# Swapping residues in a nanobody against a Flavobacterium nuclear transport factor 2 family protein

Our target was a nuclear transport factor 2 family protein from Flavobacterium.

Target sequence: MKYLILIITFLSLLSCKKSNEKGEFDSAKIKNINEIVETIIIEDSLNVLKSDKKSRMLCEDLIKINVYVPEKSKDGLELPPPPPSNNISINTLINSKIIEPMFFTSKDSTYLILQNSGIVKYRIDEKILAKVNFTSSEMEKTKRKIGKHYSFYEISLPLFSVDNNKAYVELGYYCGSLCGQGKAFFLEKINGKWKIIESFGTWIS

Starting nanobody, numbered sequentially along the chain: QVQLQESGGGLVQPGGSLRLSCAASGTNFSKNVLGWYRQAPGKERELVASITFEDSTNYAESVEGRFTISRDNVKNTLYLQMNSLKPEDTAMYYCRDGWSGSWGQGTQVTVSS

The predicted pose of the binder on its target:
Amino acid sequence: MKYLILIITFLSLLSCKKSNEKGEFDSAKIKNINEIVETIIIEDSLNVLKSDKKSRMLCEDLIKINVYVPEKSKDGLELPPPPPSNNISINTLINSKIIEPMFFTSKDSTYLILQNSGIVKYRIDEKILAKVNFTSSEMEKTKRKIGKHYSFYEISLPLFSVDNNKAYVELGYYCGSLCGQGKAFFLEKINGKWKIIESFGTWIS
Amino acid sequence: QVQLQESGGGLVQPGGSLRLSCAASGTNFSKNVLGWYRQAPGKERELVASITFEDSTNYAESVEGRFTISRDNVKNTLYLQMNSLKPEDTAMYYCRDGWSGSWGQGTQVTVSS
Repeated sequence: MKYLILIITFLSLLSCKKSNEKGEFDSAKIKNINEIVETIIIEDSLNVLKSDKKSRMLCEDLIKINVYVPEKSKDGLELPPPPPSNNISINTLINSKIIEPMFFTSKDSTYLILQNSGIVKYRIDEKILAKVNFTSSEMEKTKRKIGKHYSFYEISLPLFSVDNNKAYVELGYYCGSLCGQGKAFFLEKINGKWKIIESFGTWIS
Repeated sequence: QVQLQESGGGLVQPGGSLRLSCAASGTNFSKNVLGWYRQAPGKERELVASITFEDSTNYAESVEGRFTISRDNVKNTLYLQMNSLKPEDTAMYYCRDGWSGSWGQGTQVTVSS
């Protein structure tokens, strides 16, 4: 048991290093990411399009989610990685009791854990941004510091299955007190098109 | 149309317990994020506890370890078990459906000093 935990920790570190050193998504993954962003905008009716009557702001950057393995044992060998902010347990992704049959499988576990092990910022494609009212993290930080009203959506960088046909995404709406909320989406590529399969509430403020 | 009805409030001595209930209809209860809020006289409404679709919970620091949020997806009812009540817990308690942003009418909790 101890050696199995150490082996898993080592593999996670090696994959994180590997991903960080390459630093790029391939063209197929870039296409999937931007198609998912468009799907969420339309199917969840974010009302961020310039043509919408009550247009809201969309953050131009996708925010990284970190996948971690919960630790139950500790001691003198190696420390488990701490959970980062904006994180999700692998158990939530693999064993979600809300989705039947199981959406991700054990074949996806290593890839889910490792695919975002490096820090990668991702700006939404300019073709999408041209159609929406968008903002930046710097702009929203400035508004907050000077007490200006702020409200905006923030979409996460998708977590993909090994075959890239299933994805998990988080969406946050931030607007100060008593109006913010978060959602999680499970998406699947069906006949070449991404669709929201399920959505769930993750937080309120 | 979402409807939320709180119940279970009342007068209780310090150190006592109450269980609040919120019956919900017109919402997809099991997929929702739900919360209890409170508003004391002359103060802003504040989040007390929330529960996600995964039954992950969050609590205000002032109530952590004393209050427990839970839900029954068969009955579409949200609960707040309040133990070791203090006079500063006196407030109108509201449930909220995060999906719609709807509020209940509230139930009064009074902890006598």

Every structure and binding effect you will meet here was computed, and only experiments could confirm them.

## K31L/V33S

Within the binder, the K31L/V33S change sharply decreased predicted affinity for the target. Both positions sit in CDR1. K31 had formed a salt bridge with the target's E198, leaned on F200 and made a backbone hydrogen bond with G201, while V33 lay along the target strand from G201 to I204.

After the swaps, the binder could not be placed reliably. Leucine cannot form a salt bridge, and serine offers little nonpolar surface, so either might have been responsible. The starting sequence remained the current lead.

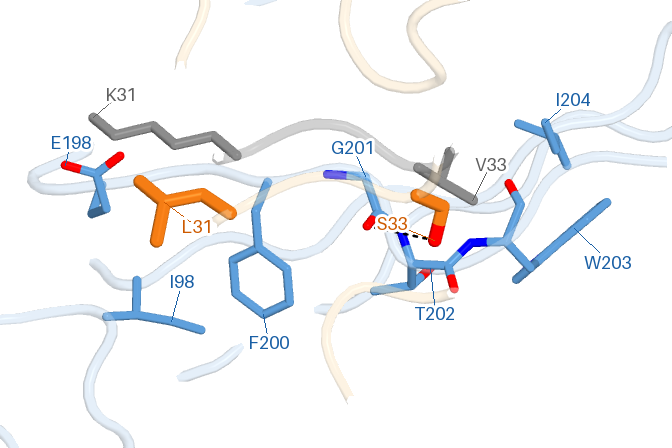
K31L/V33S is shown near target residues E198 and F200 to I204, with old side chains gray, new ones orange and target residues blue. Throughout, dashed lines are the polar contacts of just the one model drawn; only those that persist from model to model count as bonds in the text.

## L34Y/F53K

With L34Y/F53K, modelled binding weakened greatly. The binder's L34, in CDR1, had only grazed the target's I204, but F53, in CDR2, had rested against I98, F200 and T202. No trustworthy arrangement emerged for the new design. A charged lysine plausibly suited that largely nonpolar patch poorly, though a bulky tyrosine at 34 might also have disturbed the nanobody's fold. We kept neither swap.

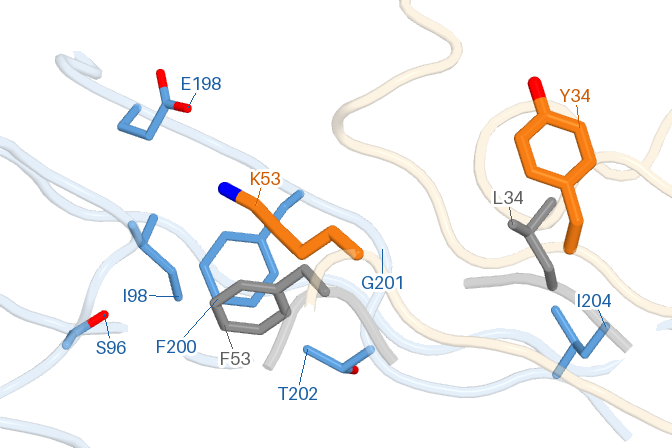
L34Y/F53K is shown with target residues including I98, F200, T202 and I204.

## F53L

Once F53L was in the sequence, predicted affinity was far lower. Here we had a single swap that preserved hydrophobic character, and still the model could not settle on a complex. I would infer that the target's I98, F200 and T202 called for more than a greasy side chain, probably the broad, flat face of a ring. F53 stayed.

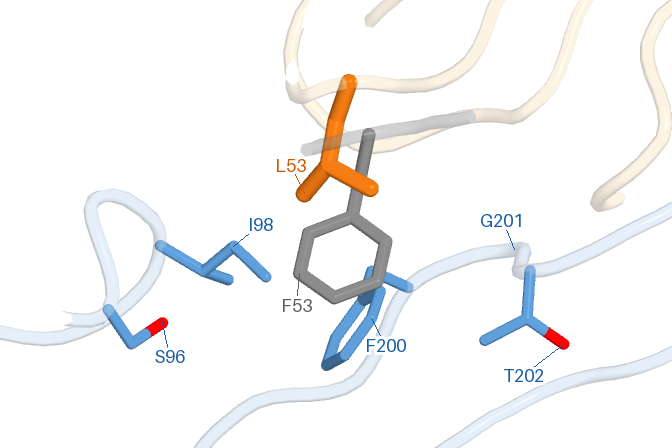
F53L is shown beside target residues I98, F200 and T202.

## G98N

For binding to the target, G98N was predicted to be detrimental. The binder's G98, in CDR3, had just brushed the target's Q181 and I204, and with asparagine the binding geometry became uncertain. Glycine takes up little room and permits unusual backbone angles, so crowding or loop strain may have been involved. The current lead stood.

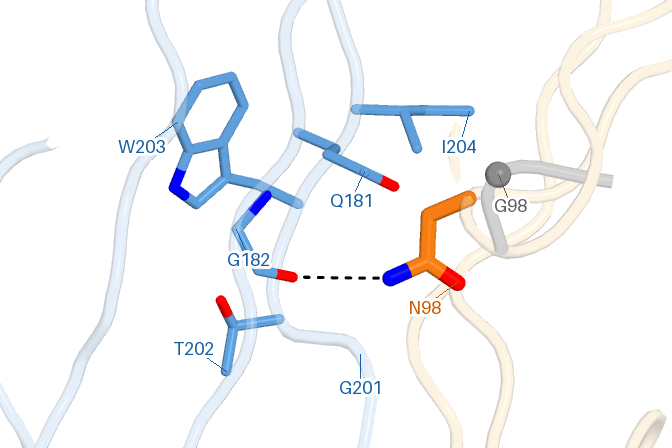
G98N is shown near target residues Q181, W203 and I204.

## R96M/G98N

Consider R96M/G98N. Relative to the current lead, the computed affinity was lowered substantially. R96, in the binder's CDR3, had hydrogen-bonded to the backbone of the target's L178, which a methionine side chain cannot do in the same way. Again there was no dependable placement. Since the pair fared worse than G98N alone, losing the arginine probably carried its own cost, and both swaps were dropped.

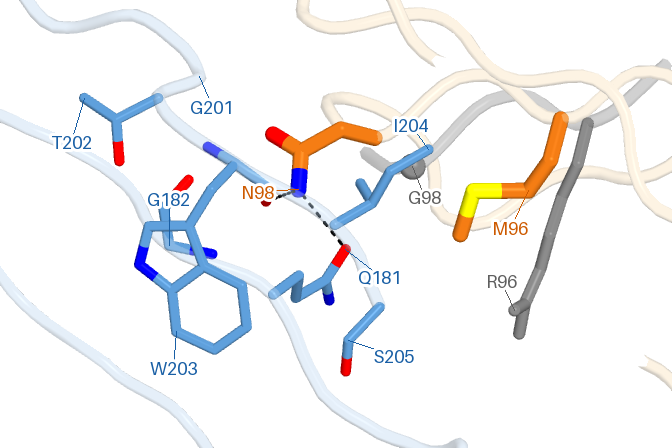
R96M/G98N is shown with target residues including Q181, I204 and S205.

## S56R

Within the binder, the S56R change greatly increased predicted affinity. Now, neither serine nor arginine at this CDR2 position held a steady contact with the target. Elsewhere, the binder's W103 came to rest against the target's L178, but the contacts did not reveal why the effect was so large. This design became the current lead.

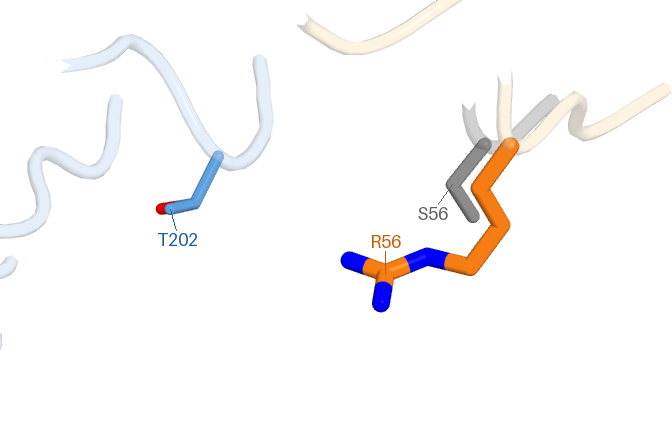
S56R is shown with target residue T202.

## F53W/E54R

With F53W/E54R, predicted binding weakened. In the current lead, the binder's F53 touched the target's I98 and F200; tryptophan kept those and also reached T92 and F186. Next door in CDR2, arginine lay against T92 and I98, just as glutamate had.

Notice that touching more of the target did not help. The larger ring or the reversed charge could have been at fault, and we carried neither forward.

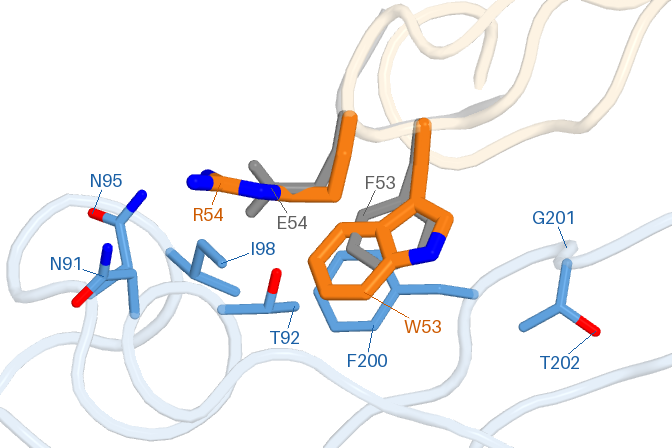
F53W/E54R is shown near target residues T92, I98 and F200.

## G98S

Once G98S was in the sequence, computed affinity was much lower. Where glycine had skimmed the target's Q181 and I204, serine pressed against I204, and the binder's W103 lost its contact with L178. Perhaps even a small side chain shifted CDR3 in this background. The S56R design remained the current lead.

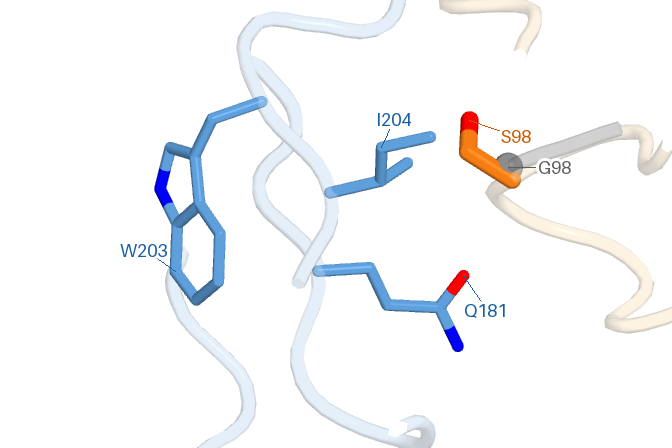
G98S is shown beside target residues Q181, W203 and I204.

## T52V/R96K

For predicted binding, T52V/R96K was strongly detrimental. Valine at CDR2 position 52 sat against the target's T202, as threonine had, though without a hydroxyl. Lysine at 96 kept the positive charge but lost the hydrogen bond to the target's L178 backbone, and the binder's R45 and W103 also came away from L178.

That pattern suggested that arginine's reach and hydrogen-bonding geometry mattered, although we could not separate the swaps. Both were discarded.

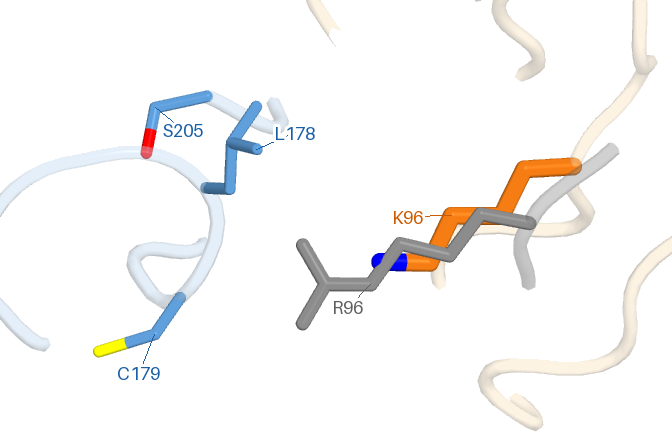
R96K is shown near target residues L178, C179 and S205.

## T52N/G98S

Consider T52N/G98S. Relative to the current lead, predicted affinity was raised. The binder's N52 stayed against the target's T202 and added a hydrogen bond to its backbone, while S98 only brushed Q181 and I204. The binder's R56 now engaged too, lying against P84 and hydrogen-bonding to the backbones of P82 and N87. Meanwhile, the binder's Y37 stopped packing against S205, and W103 left L178.

Remember that G98S alone had done badly. The comparison pointed to T52N as the helpful swap, perhaps because its amide anchored CDR2 with R56 in reach of the target. Both swaps went into the current lead, alongside S56R.

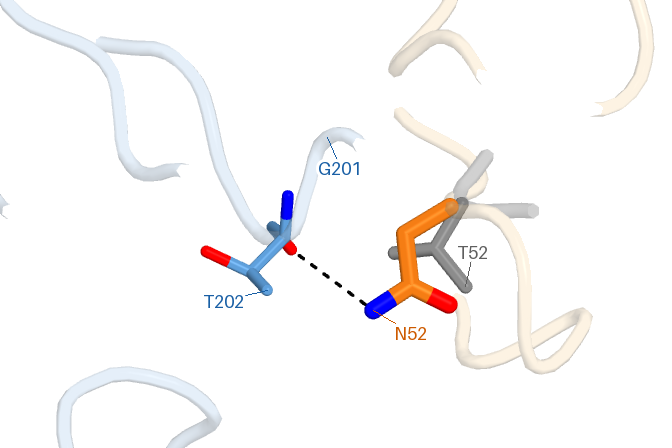
T52N is shown beside target residues G201 and T202.

## R56G

Within the binder, the R56G change decreased predicted affinity. Glycine held no lasting contact, so the hydrogen bonds to the target's P82 and N87 and the packing against P84 all went. Proline-rich loops often leave backbone carbonyls exposed, and arginine's long, hydrogen-donating side chain probably suited them. We retained R56.

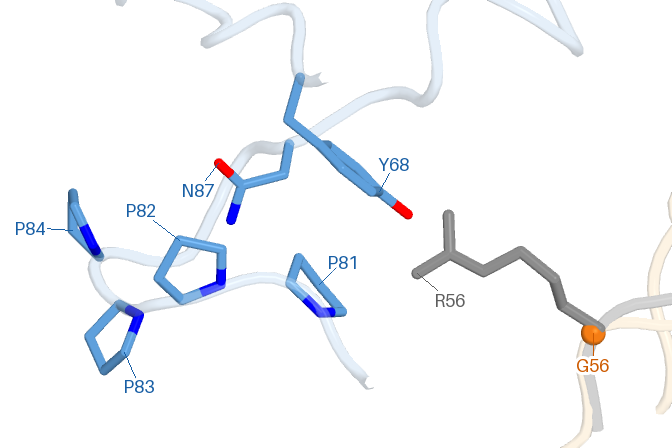
R56G is shown near target residues P81 to P84 and N87.

## N52L/S98A

With N52L/S98A, modelled binding weakened considerably. Leucine still touched the target's T202 but could not hydrogen-bond to it. Further along CDR2, E54 lost its hydrogen bond and packing with the target's T92, and R56 lost its bond to P82.

There were gains: the binder's A98 made a backbone hydrogen bond to Q181 and packed against I204, Y37 met S205, and W99 met K183. These apparently could not offset a loosened CDR2, though neither swap was tested alone. The current lead was unchanged.

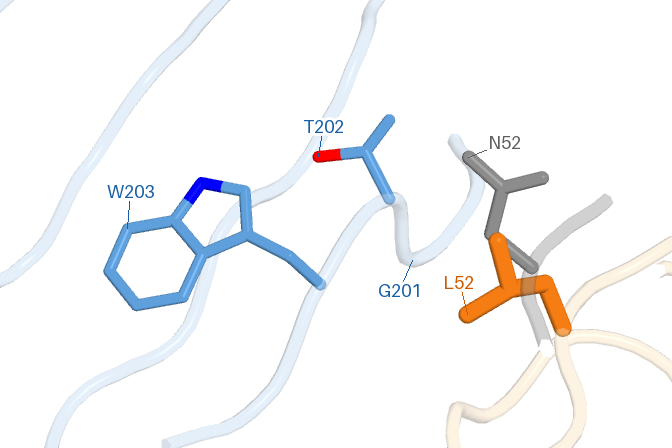
N52L is shown beside target residues G201, T202 and W203.

## V33F/F53W

Once V33F/F53W was in the sequence, expected affinity was far lower. The binder's F33 lay along the target's T202 to I204 and made a backbone hydrogen bond with G201, while W53 added T202 to its contacts with T92, I98 and F200. The binder's K31, R96 and S98 also picked up contacts.

But N52 lost T202 entirely, and R56 lost its bond to P82. My reading is that the added bulk displaced CDR2, though I cannot say which ring did it. Neither swap was kept.

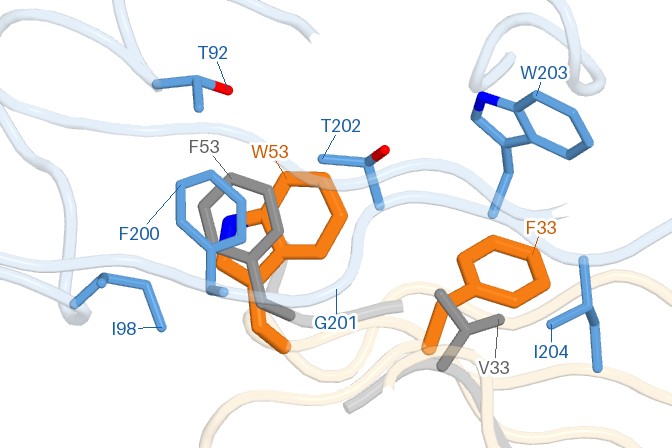
V33F/F53W is shown with target residues T92, I98 and F200 to I204.

## L34D

For binding to the target, L34D was computed to be detrimental. Aspartate, like leucine, scarcely reached the target's I204, and the binder's F53 even gained contacts with A184 and G201, so the interface offered no explanation. Position 34 usually faces a nanobody's core, where a charge would be costly. We stayed with leucine.

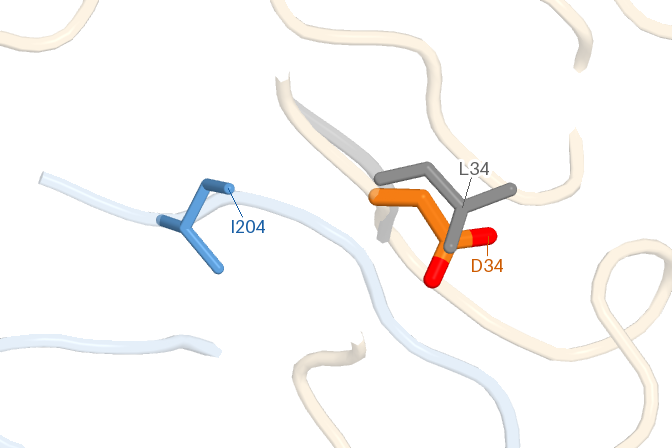
L34D is shown with target residue I204.

## R56W/R96L

Consider R56W/R96L. Relative to the current lead, predicted affinity was lowered. Tryptophan settled against the target's P81, P83 and P84 but gave up arginine's hydrogen bonds to P82 and N87. Leucine at 96 lost the bond to L178 and found no stable partner, while the binder's L47 gained contact with S205. The new packing seemingly did not repay the lost hydrogen bonds, though the cost could not be divided between the swaps. Both were set aside.

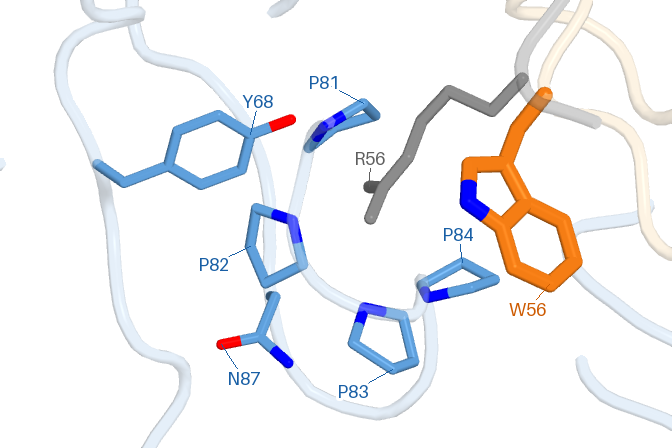
R56W is shown near target residues P81 to P84 and N87.

## What the predictions favored

The best design overall carried T52N/S56R/G98S, with a confidently modelled interface and far stronger predicted binding than the starting nanobody.

Final sequence: QVQLQESGGGLVQPGGSLRLSCAASGTNFSKNVLGWYRQAPGKERELVASINFEDRTNYAESVEGRFTISRDNVKNTLYLQMNSLKPEDTAMYYCRDSWSGSWGQGTQVTVSS

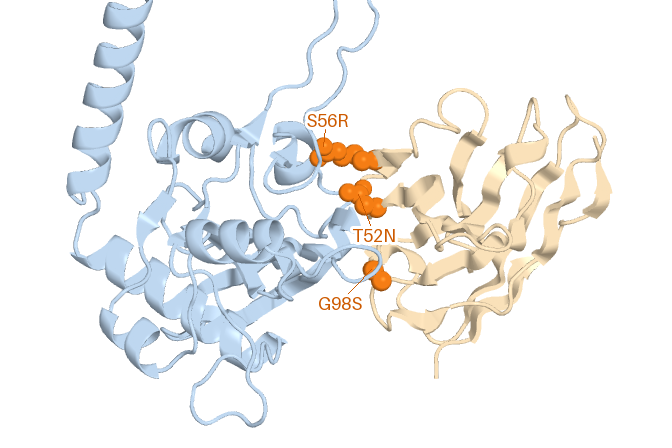
The whole final complex is shown with the target pale blue, the binder pale orange and the side chains that differ from the start as orange spheres.

So what did this target want? The predictions favored a binder lying along its strand from E198 to I204, with a positive K31 facing E198, a compact nonpolar V33 over G201 to I204, and a phenylalanine at 53 against T92, I98 and F200. The binder's Y37 and S50 also covered I204, though neither was varied.

Around that packing, the predictions favored side chains able to hydrogen-bond to the target's backbone: N52 to T202, R56 to P82 and N87, and R96 to L178. The binder's E54 added a bond to T92. Serine at 98 appeared in the best design alongside N52, but was never shown to help.

They argued against leucine at 53, a charge at 34 and adding a side chain at 98 on its own. With less certainty, because those swaps came in pairs, they also disfavored bulkier residues at 33 and 53, nonpolar ones at 52 and replacing R96. Above all, they gave no reward for extra contact bought at the expense of those hydrogen bonds to the target's backbone.